# Substitutions in an antibody Fv modelled against a site-specific integrase

The target is a site-specific integrase from Betaproteobacteria, possibly a single domain of it.

Target sequence: MTPLRQQMVDAMQVRGLAVRTQQTYVDALARMAKYYGRSPAQLDAAQIEAYMLHLSKDLRRSFSTINQVSSASRFLFRHVLD

Starting Fv, with each chain numbered sequentially: VH: QVQLVQSGAEVQKPGASVKVSCKASGYTFSESSINWVRQATGQGLEWMGWMDNFMGVIGYAQKFQGRVTLTRNTSISTAYMELTSLRSEDTAVYYCATVYRDYKRGKEDEYYWGQGTLVTVSS VL: DIQLTQSPSSLSASVGDSVTITCRASQGIGRYLAWYQQRPGKVPEVLIYAASRLESGVPSRFSGSGSGTDFTLTISSLQPEDVATYYCQKDGYGPFTFGQGTRLEIK

The predicted pose of the binder on its target:
Amino acid sequence: MTPLRQQMVDAMQVRGLAVRTQQTYVDALARMAKYYGRSPAQLDAAQIEAYMLHLSKDLRRSFSTINQVSSASRFLFRHVLD
Amino acid sequence: QVQLVQSGAEVQKPGASVKVSCKASGYTFSESSINWVRQATGQGLEWMGWMDNFMGVIGYAQKFQGRVTLTRNTSISTAYMELTSLRSEDTAVYYCATVYRDYKRGKEDEYYWGQGTLVTVSS
Amino acid sequence: DIQLTQSPSSLSASVGDSVTITCRASQGIGRYLAWYQQRPGKVPEVLIYAASRLESGVPSRFSGSGSGTDFTLTISSLQPEDVATYYCQKDGYGPFTFGQGTRLEIK
């Protein structure tokens, strides 16, 4: 596990996020990273919004799935990177 | 300054494997991804795959699926590409490359390439 | 994987000319396209990213345009140092496929 990925896990645990929520955030960020071929740490807000639009428009994913990306991204940038 | 330094040239026989290293410096390795690209002599560029150093997520080009393995060692800021079942058509210069955005600056992608590693496959 | 097809495969032009190289994607890629220059014996260097944004330090005679499936690189007022092979690459999201390249020579 990378130091930065470990920092994210630690931040979620310290804030008392449920284990299922932690896995949901990690999975959402991993899928976004796979889509872009870039670290989530290297993405900006416009890219994250474009990915959420892609999930909605092209992949027809649920509102819940799109919200997972939004929540995980805000957590990453607010508590791990910022 | 950001720098990607690759391991030296390799000569291999058909059927063998090769592992090329790419050591990064001048930026936070764990916040980036490394792409691997090859170029046979006199030929075009061919994207092989990438690895995200933060999450460890990997994407491979279809052509190389099953023969290429990407790994990293974050403690020494080094990425690796291993290509197996080598054939003569795998003779090429292999590059690592990154697109890096310093999030503290917030805006512009910066592109860096390693110097290339010649891998020669001959019988 | 997405395929990128460049036209022409090679071209020859004079100093001072303007040339256009096209890149066509097999499916829509928005503005996620980069252009690279590879001079003989050198590593590739990015010229343009996000279809039209000039990389720092790249002369303004280079410009890019397009979105969706059709993209162009324009080099105005060719200089002798522009002898190179030019590649488009899908960027932004994977796969990061390259076009086959366009070889530019100066007459």

All structures and effects described here come from computation, not from experiment.

## 1. Heavy-chain Y103→F

If heavy-chain Y103→F is applied to the starting design, binding is predicted to go up. This CDR-H3 tyrosine only grazes target A41 and L43, whereas phenylalanine packs against target Q42 and D44. Without its hydroxyl, the ring may settle more closely on the surface. Although heavy-chain E31 loses a backbone hydrogen bond to target Q42, this mutant becomes the best design so far.

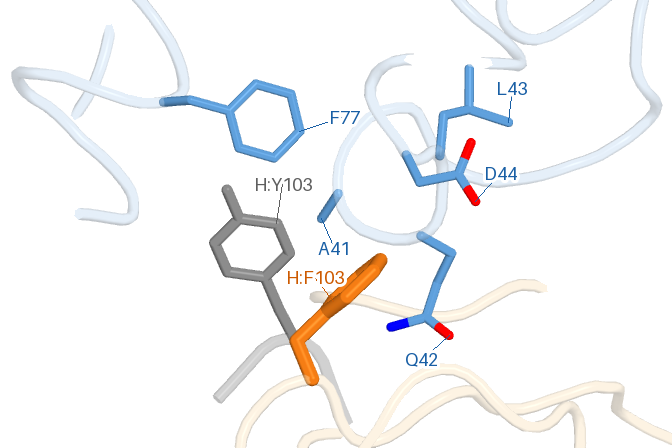
Heavy-chain Y103→F near target A41, Q42, L43 and D44, with the old side chain gray, the new one orange and target residues blue. Here and below, any dashes link polar atoms that lie close in one sampled model; the text follows the consensus of the predictions, so the two can differ.

## 2. Heavy-chain R101→K

If heavy-chain R101→K is made, binding is likely to be comparable to that of the best design so far. In CDR-H3, lysine keeps arginine's salt bridge with target D44, its backbone hydrogen bond to Q42 and its proximity to the like-charged R38. The hydrogen bond to target Q47 disappears, apparently at little cost. Arginine stays.

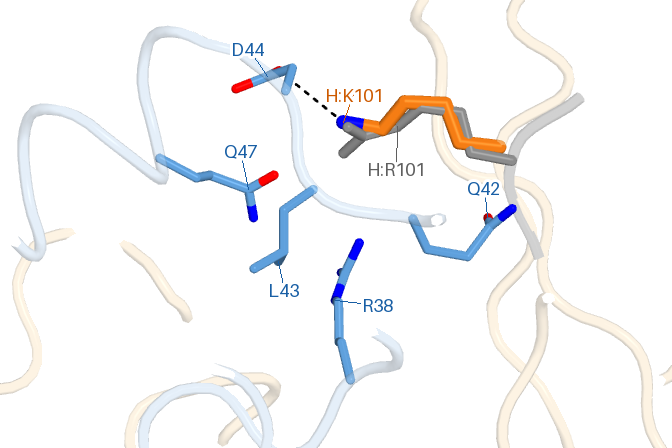
Heavy-chain R101→K beside target R38, Q42, D44 and Q47.

## 3. Heavy-chain R101→Q, light-chain D91→N and Y93→F

Together, heavy-chain R101→Q and light-chain D91→N and Y93→F greatly weaken predicted binding. No reliable pose emerges, so new contacts cannot be read. Glutamine removes the charge that pairs with target D44. In CDR-L3, Y93 had rested on target Y35, while D91 had no stable contact. The loss cannot be divided among the substitutions, and none is kept.

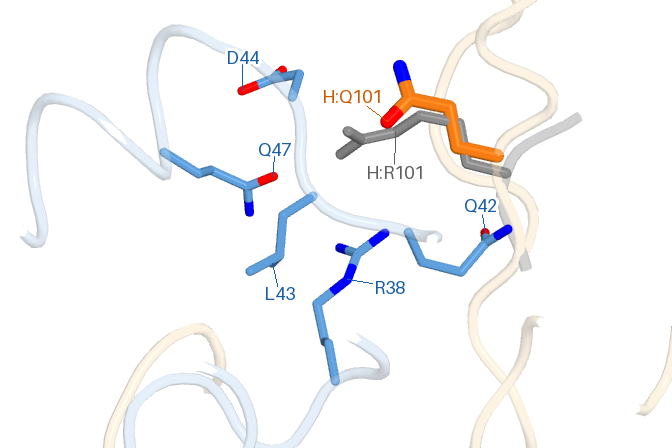
Heavy-chain R101→Q with target R38, Q42, D44 and Q47.

## 4. Heavy-chain M55→Y

The mutant carrying heavy-chain M55→Y is predicted to fall far short of the best design so far. This CDR-H2 methionine lies against target V26 and P40 and makes a backbone hydrogen bond to R5. With tyrosine, the complex cannot be modelled with confidence. A broad, rigid ring with a polar tip may fit this nonpolar patch poorly. Methionine is retained.

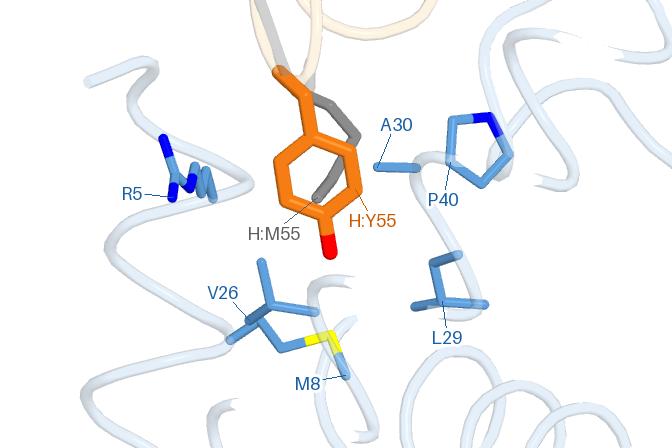
Heavy-chain M55→Y among target R5, V26, L29, A30 and P40.

## 5. Heavy-chain F54→M and R101→A, light-chain G94→S

Heavy-chain F54→M and R101→A with light-chain G94→S, when placed in the best design so far, shift predicted binding sharply downward. The set removes a CDR-H2 ring from target L4, P40 and L76, deletes the charge facing D44, and alters a CDR-L3 glycine whose backbone bonds to that of target Y35. Any of these could matter, and there is no trustworthy pose to inspect. All are dropped.

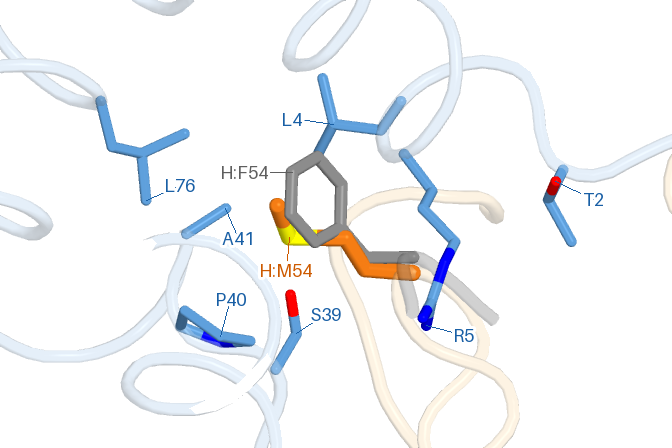
Heavy-chain F54→M near target T2, L4, P40 and L76.

## 6. Heavy-chain F103→L

If heavy-chain F103→L is applied, predicted binding stays about flat. Leucine still packs on target Q42 but no longer on D44. Meanwhile, heavy-chain E31 regains its backbone hydrogen bond to target Q42, and heavy-chain T74 meets target T2. The position seems to accept a sizeable nonpolar side chain, aromatic or not. Phenylalanine stays.

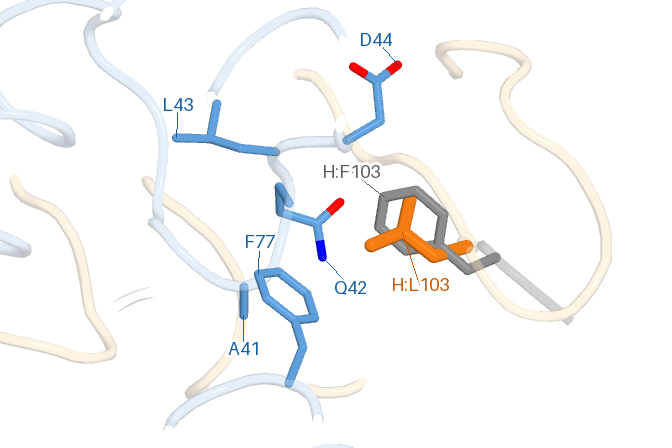
Heavy-chain F103→L beside target Q42, L43 and D44.

## 7. Heavy-chain S30→D and M55→L, light-chain Y32→F

If heavy-chain S30→D and M55→L are made along with light-chain Y32→F, binding is likely to be far better. In CDR-H1, aspartate keeps serine's packing on target L4 and adds a hydrogen bond to its backbone. L4 begins a helix, where exposed backbone amides suit a carboxylate.

Leucine keeps the backbone bond to target R5 and moves the packing from V26 and P40 to L29 and A30. In CDR-L1, tyrosine's faint contact with target Y36 and Q47 gives way to no steady contact. No substitution can be credited alone, and all three enter the best design so far.

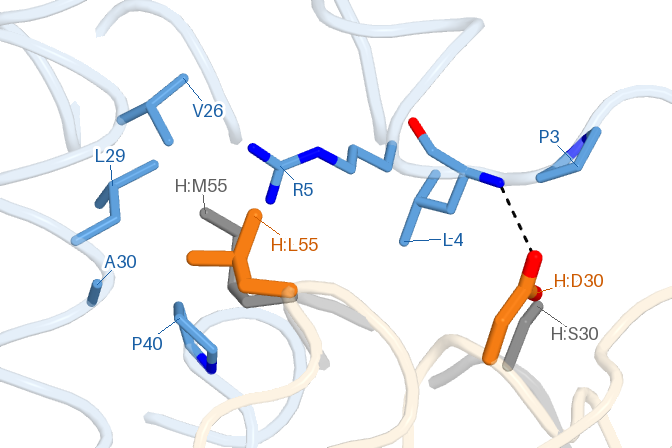
Heavy-chain M55→L and S30→D with target L4, R5, V26, L29, A30 and P40.

## 8. Heavy-chain D109→S

Heavy-chain D109→S weakens predicted binding. The CDR-H3 aspartate forms a salt bridge with target R38, which the neutral serine only brushes. Heavy-chain R101 also loses hydrogen bonds to target Q47 and the Q42 backbone, so the aspartate may help position the loop as well. New packing of heavy-chain L55 on target R5 does not compensate, and aspartate is kept.

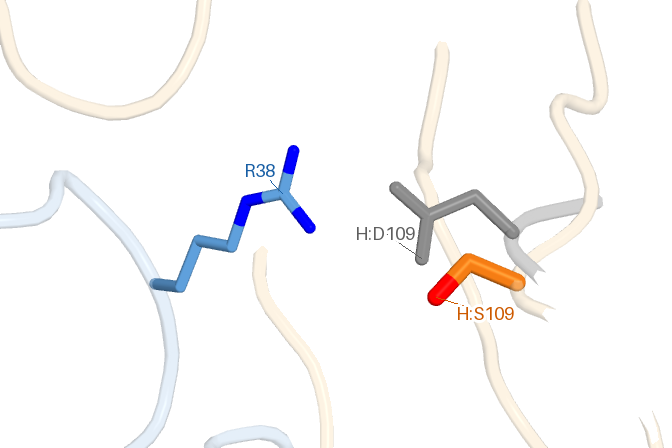
Heavy-chain D109→S facing target R38.

## 9. Heavy-chain F54→I and Y100→N, light-chain G94→A

The combination of heavy-chain F54→I and Y100→N with light-chain G94→A is predicted to perform far below the best design so far. Isoleucine retains packing on target L4 and P40 but loses it on R5, M8 and L76. Heavy-chain D30 also loses its bond to the target L4 backbone.

In CDR-H3, asparagine trades tyrosine's packing on target Q42 for a hydrogen bond. Backbone hydrogen bonds appear from the isoleucine to target T2, the alanine to Y35 and heavy-chain E31 to Q42. Lost packing may outweigh these gains, though no substitution is isolated. The set is discarded.

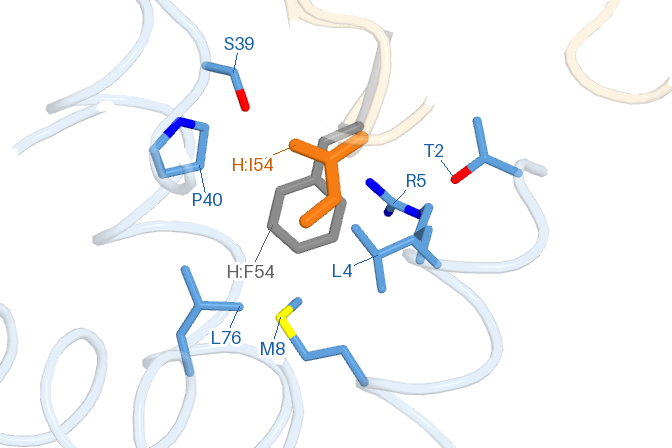
Heavy-chain F54→I among target T2, L4, R5, M8, P40 and L76.

## 10. Heavy-chain E31→G

Heavy-chain E31→G, when placed in the best design so far, leaves predicted binding about where it was. The CDR-H1 glutamate packs on target A41 and makes a backbone hydrogen bond to S39, while glycine merely skims this area. The side chain appears to contribute little, but glycine offers no advantage and is not adopted.

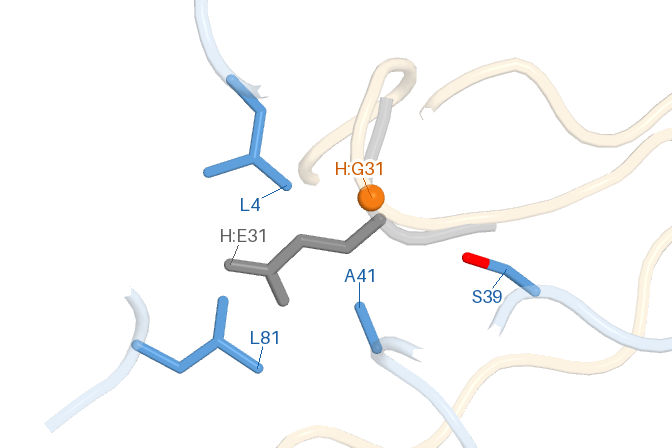
Heavy-chain E31→G near target L4, S39 and A41.

## 11. Heavy-chain R101→Q

If heavy-chain R101→Q is applied alone, binding is predicted to go down steeply. Glutamine keeps a backbone hydrogen bond to target Q42 but loses the D44 salt bridge and the bonds to Q47 and the Q42 backbone. Heavy-chain V99 also leaves target R38. Since lysine is tolerated without the Q47 bond, positive charge is probably what matters. This substitution alone could account for the loss in mutant 3. Arginine remains.

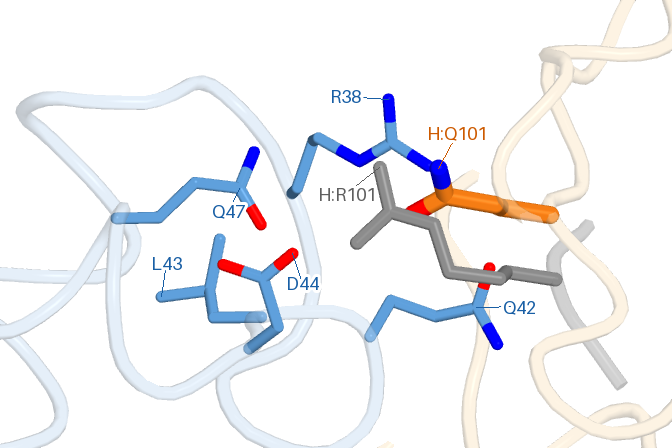
Heavy-chain R101→Q beside target R38, Q42, D44 and Q47.

## 12. Light-chain Y93→P

If light-chain Y93→P is made, binding is likely to be poorer. Tyrosine packs against target Y35 and Y36, whereas proline reaches only Y35 and may constrain CDR-L3. Heavy-chain R101 also loses its bond to the target Q42 backbone. Gains elsewhere, including a salt bridge between light-chain D91 and target R38, do not make up the difference. Tyrosine stays.

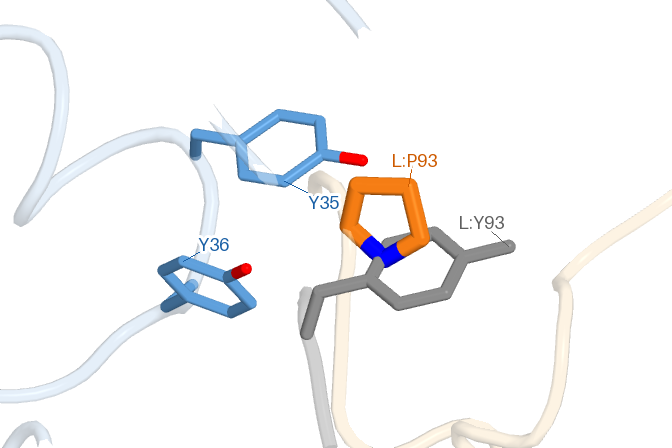
Light-chain Y93→P against target Y35 and Y36.

## 13. Light-chain G30→K

Light-chain G30→K strengthens predicted binding. The CDR-L1 glycine has no lasting target contact, but lysine reaches out to form a salt bridge with target D58 and a hydrogen bond with Y35. Light-chain F32 takes over from light-chain Y93 in packing on target Y36. The new polar contacts probably outweigh the loss of heavy-chain R101's bond to the target Q42 backbone. This mutant becomes the best design so far.

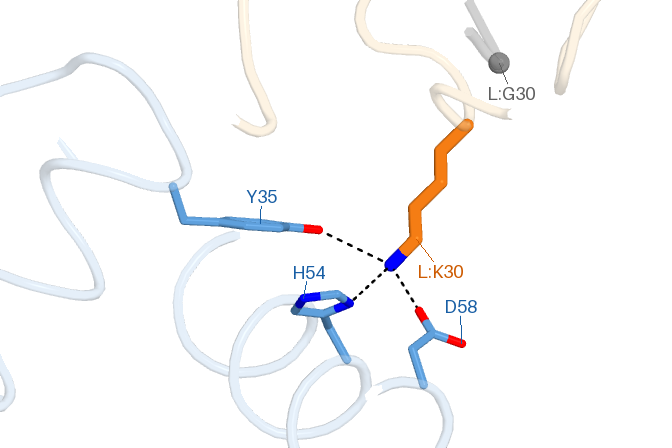
Light-chain G30→K with target Y35, H54 and D58.

## 14. Light-chain D91→T

With light-chain D91→T, the mutant is predicted to trail the best design so far. The aspartate only grazes target Y36 and threonine makes no steady contact, so direct contacts do not explain the drop. The effect may be indirect: light-chain F32 leaves target Y36 and heavy-chain F54 leaves M8, while the heavy chain gains contacts with T2. Aspartate is retained.

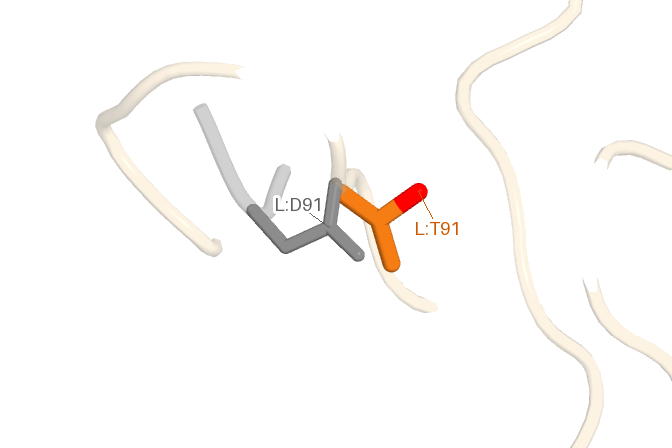
Light-chain D91→T, with no target residue close enough to be drawn.

## 15. Heavy-chain S32→E, F54→L and V57→T

Heavy-chain S32→E, F54→L and V57→T, when placed in the best design so far, shift predicted binding strongly for the worse. In CDR-H1, glutamate turns serine's slight contact with target Q42 into packing and a hydrogen bond. In CDR-H2, leucine holds target L4, P40 and L76 but loses R5 and M8, and threonine rests on K34 where valine lay on A30. Light-chain F32 also leaves target Y36. Reduced nonpolar packing is a plausible cause, but individual effects are unresolved. None is kept.

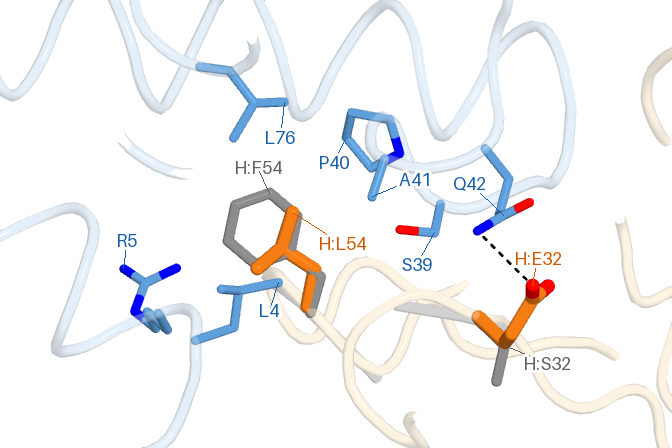
Heavy-chain F54→L and S32→E near target L4, R5, P40, Q42 and L76.

## The best design overall

Mutant 13 is the best overall, with a confidently modelled interface and far better predicted binding than the start. It carries heavy-chain S30→D, M55→L and Y103→F, plus light-chain G30→K and Y32→F.

Final sequence: VH: QVQLVQSGAEVQKPGASVKVSCKASGYTFDESSINWVRQATGQGLEWMGWMDNFLGVIGYAQKFQGRVTLTRNTSISTAYMELTSLRSEDTAVYYCATVYRDFKRGKEDEYYWGQGTLVTVSS VL: DIQLTQSPSSLSASVGDSVTITCRASQGIKRFLAWYQQRPGKVPEVLIYAASRLESGVPSRFSGSGSGTDFTLTISSLQPEDVATYYCQKDGYGPFTFGQGTRLEIK

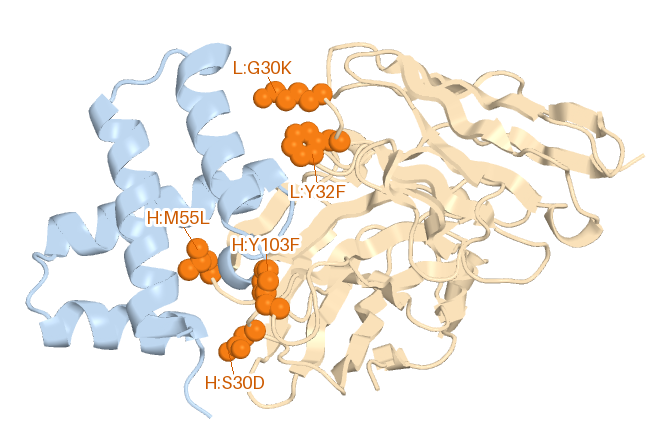
The whole final complex, with the target pale blue, the binder pale orange and side chains that differ from the start as orange spheres.

## What this target wants from a binder

The predictions favor complementary charges: arginine or lysine at heavy-chain 101 for target D44, aspartate at heavy-chain 109 for R38, and lysine at light-chain 30 for D58.

They also favor nonpolar packing by CDR-H2, where heavy-chain F54 covers target L4, R5, M8, P40 and L76, and W50 lies on A33, K34 and G37. Every mutant replacing heavy-chain F54 fares far worse in the models, though each carries other substitutions. Heavy-chain L55 on target L29 and A30, and heavy-chain D30 at the L4 backbone, are supported as part of a set with light-chain F32.

Phenylalanine or leucine suits heavy-chain 103 beside target Q42, and tyrosine suits light-chain 93 against target Y35. Heavy-chain 31 tolerates losing its side chain.

The predictions argue against neutralizing heavy-chain 101 or 109, and against tyrosine at heavy-chain 55, proline at light-chain 93 and threonine at light-chain 91. New hydrogen bonds do not rescue predicted binding in the mutants that also give up CDR-H2 packing.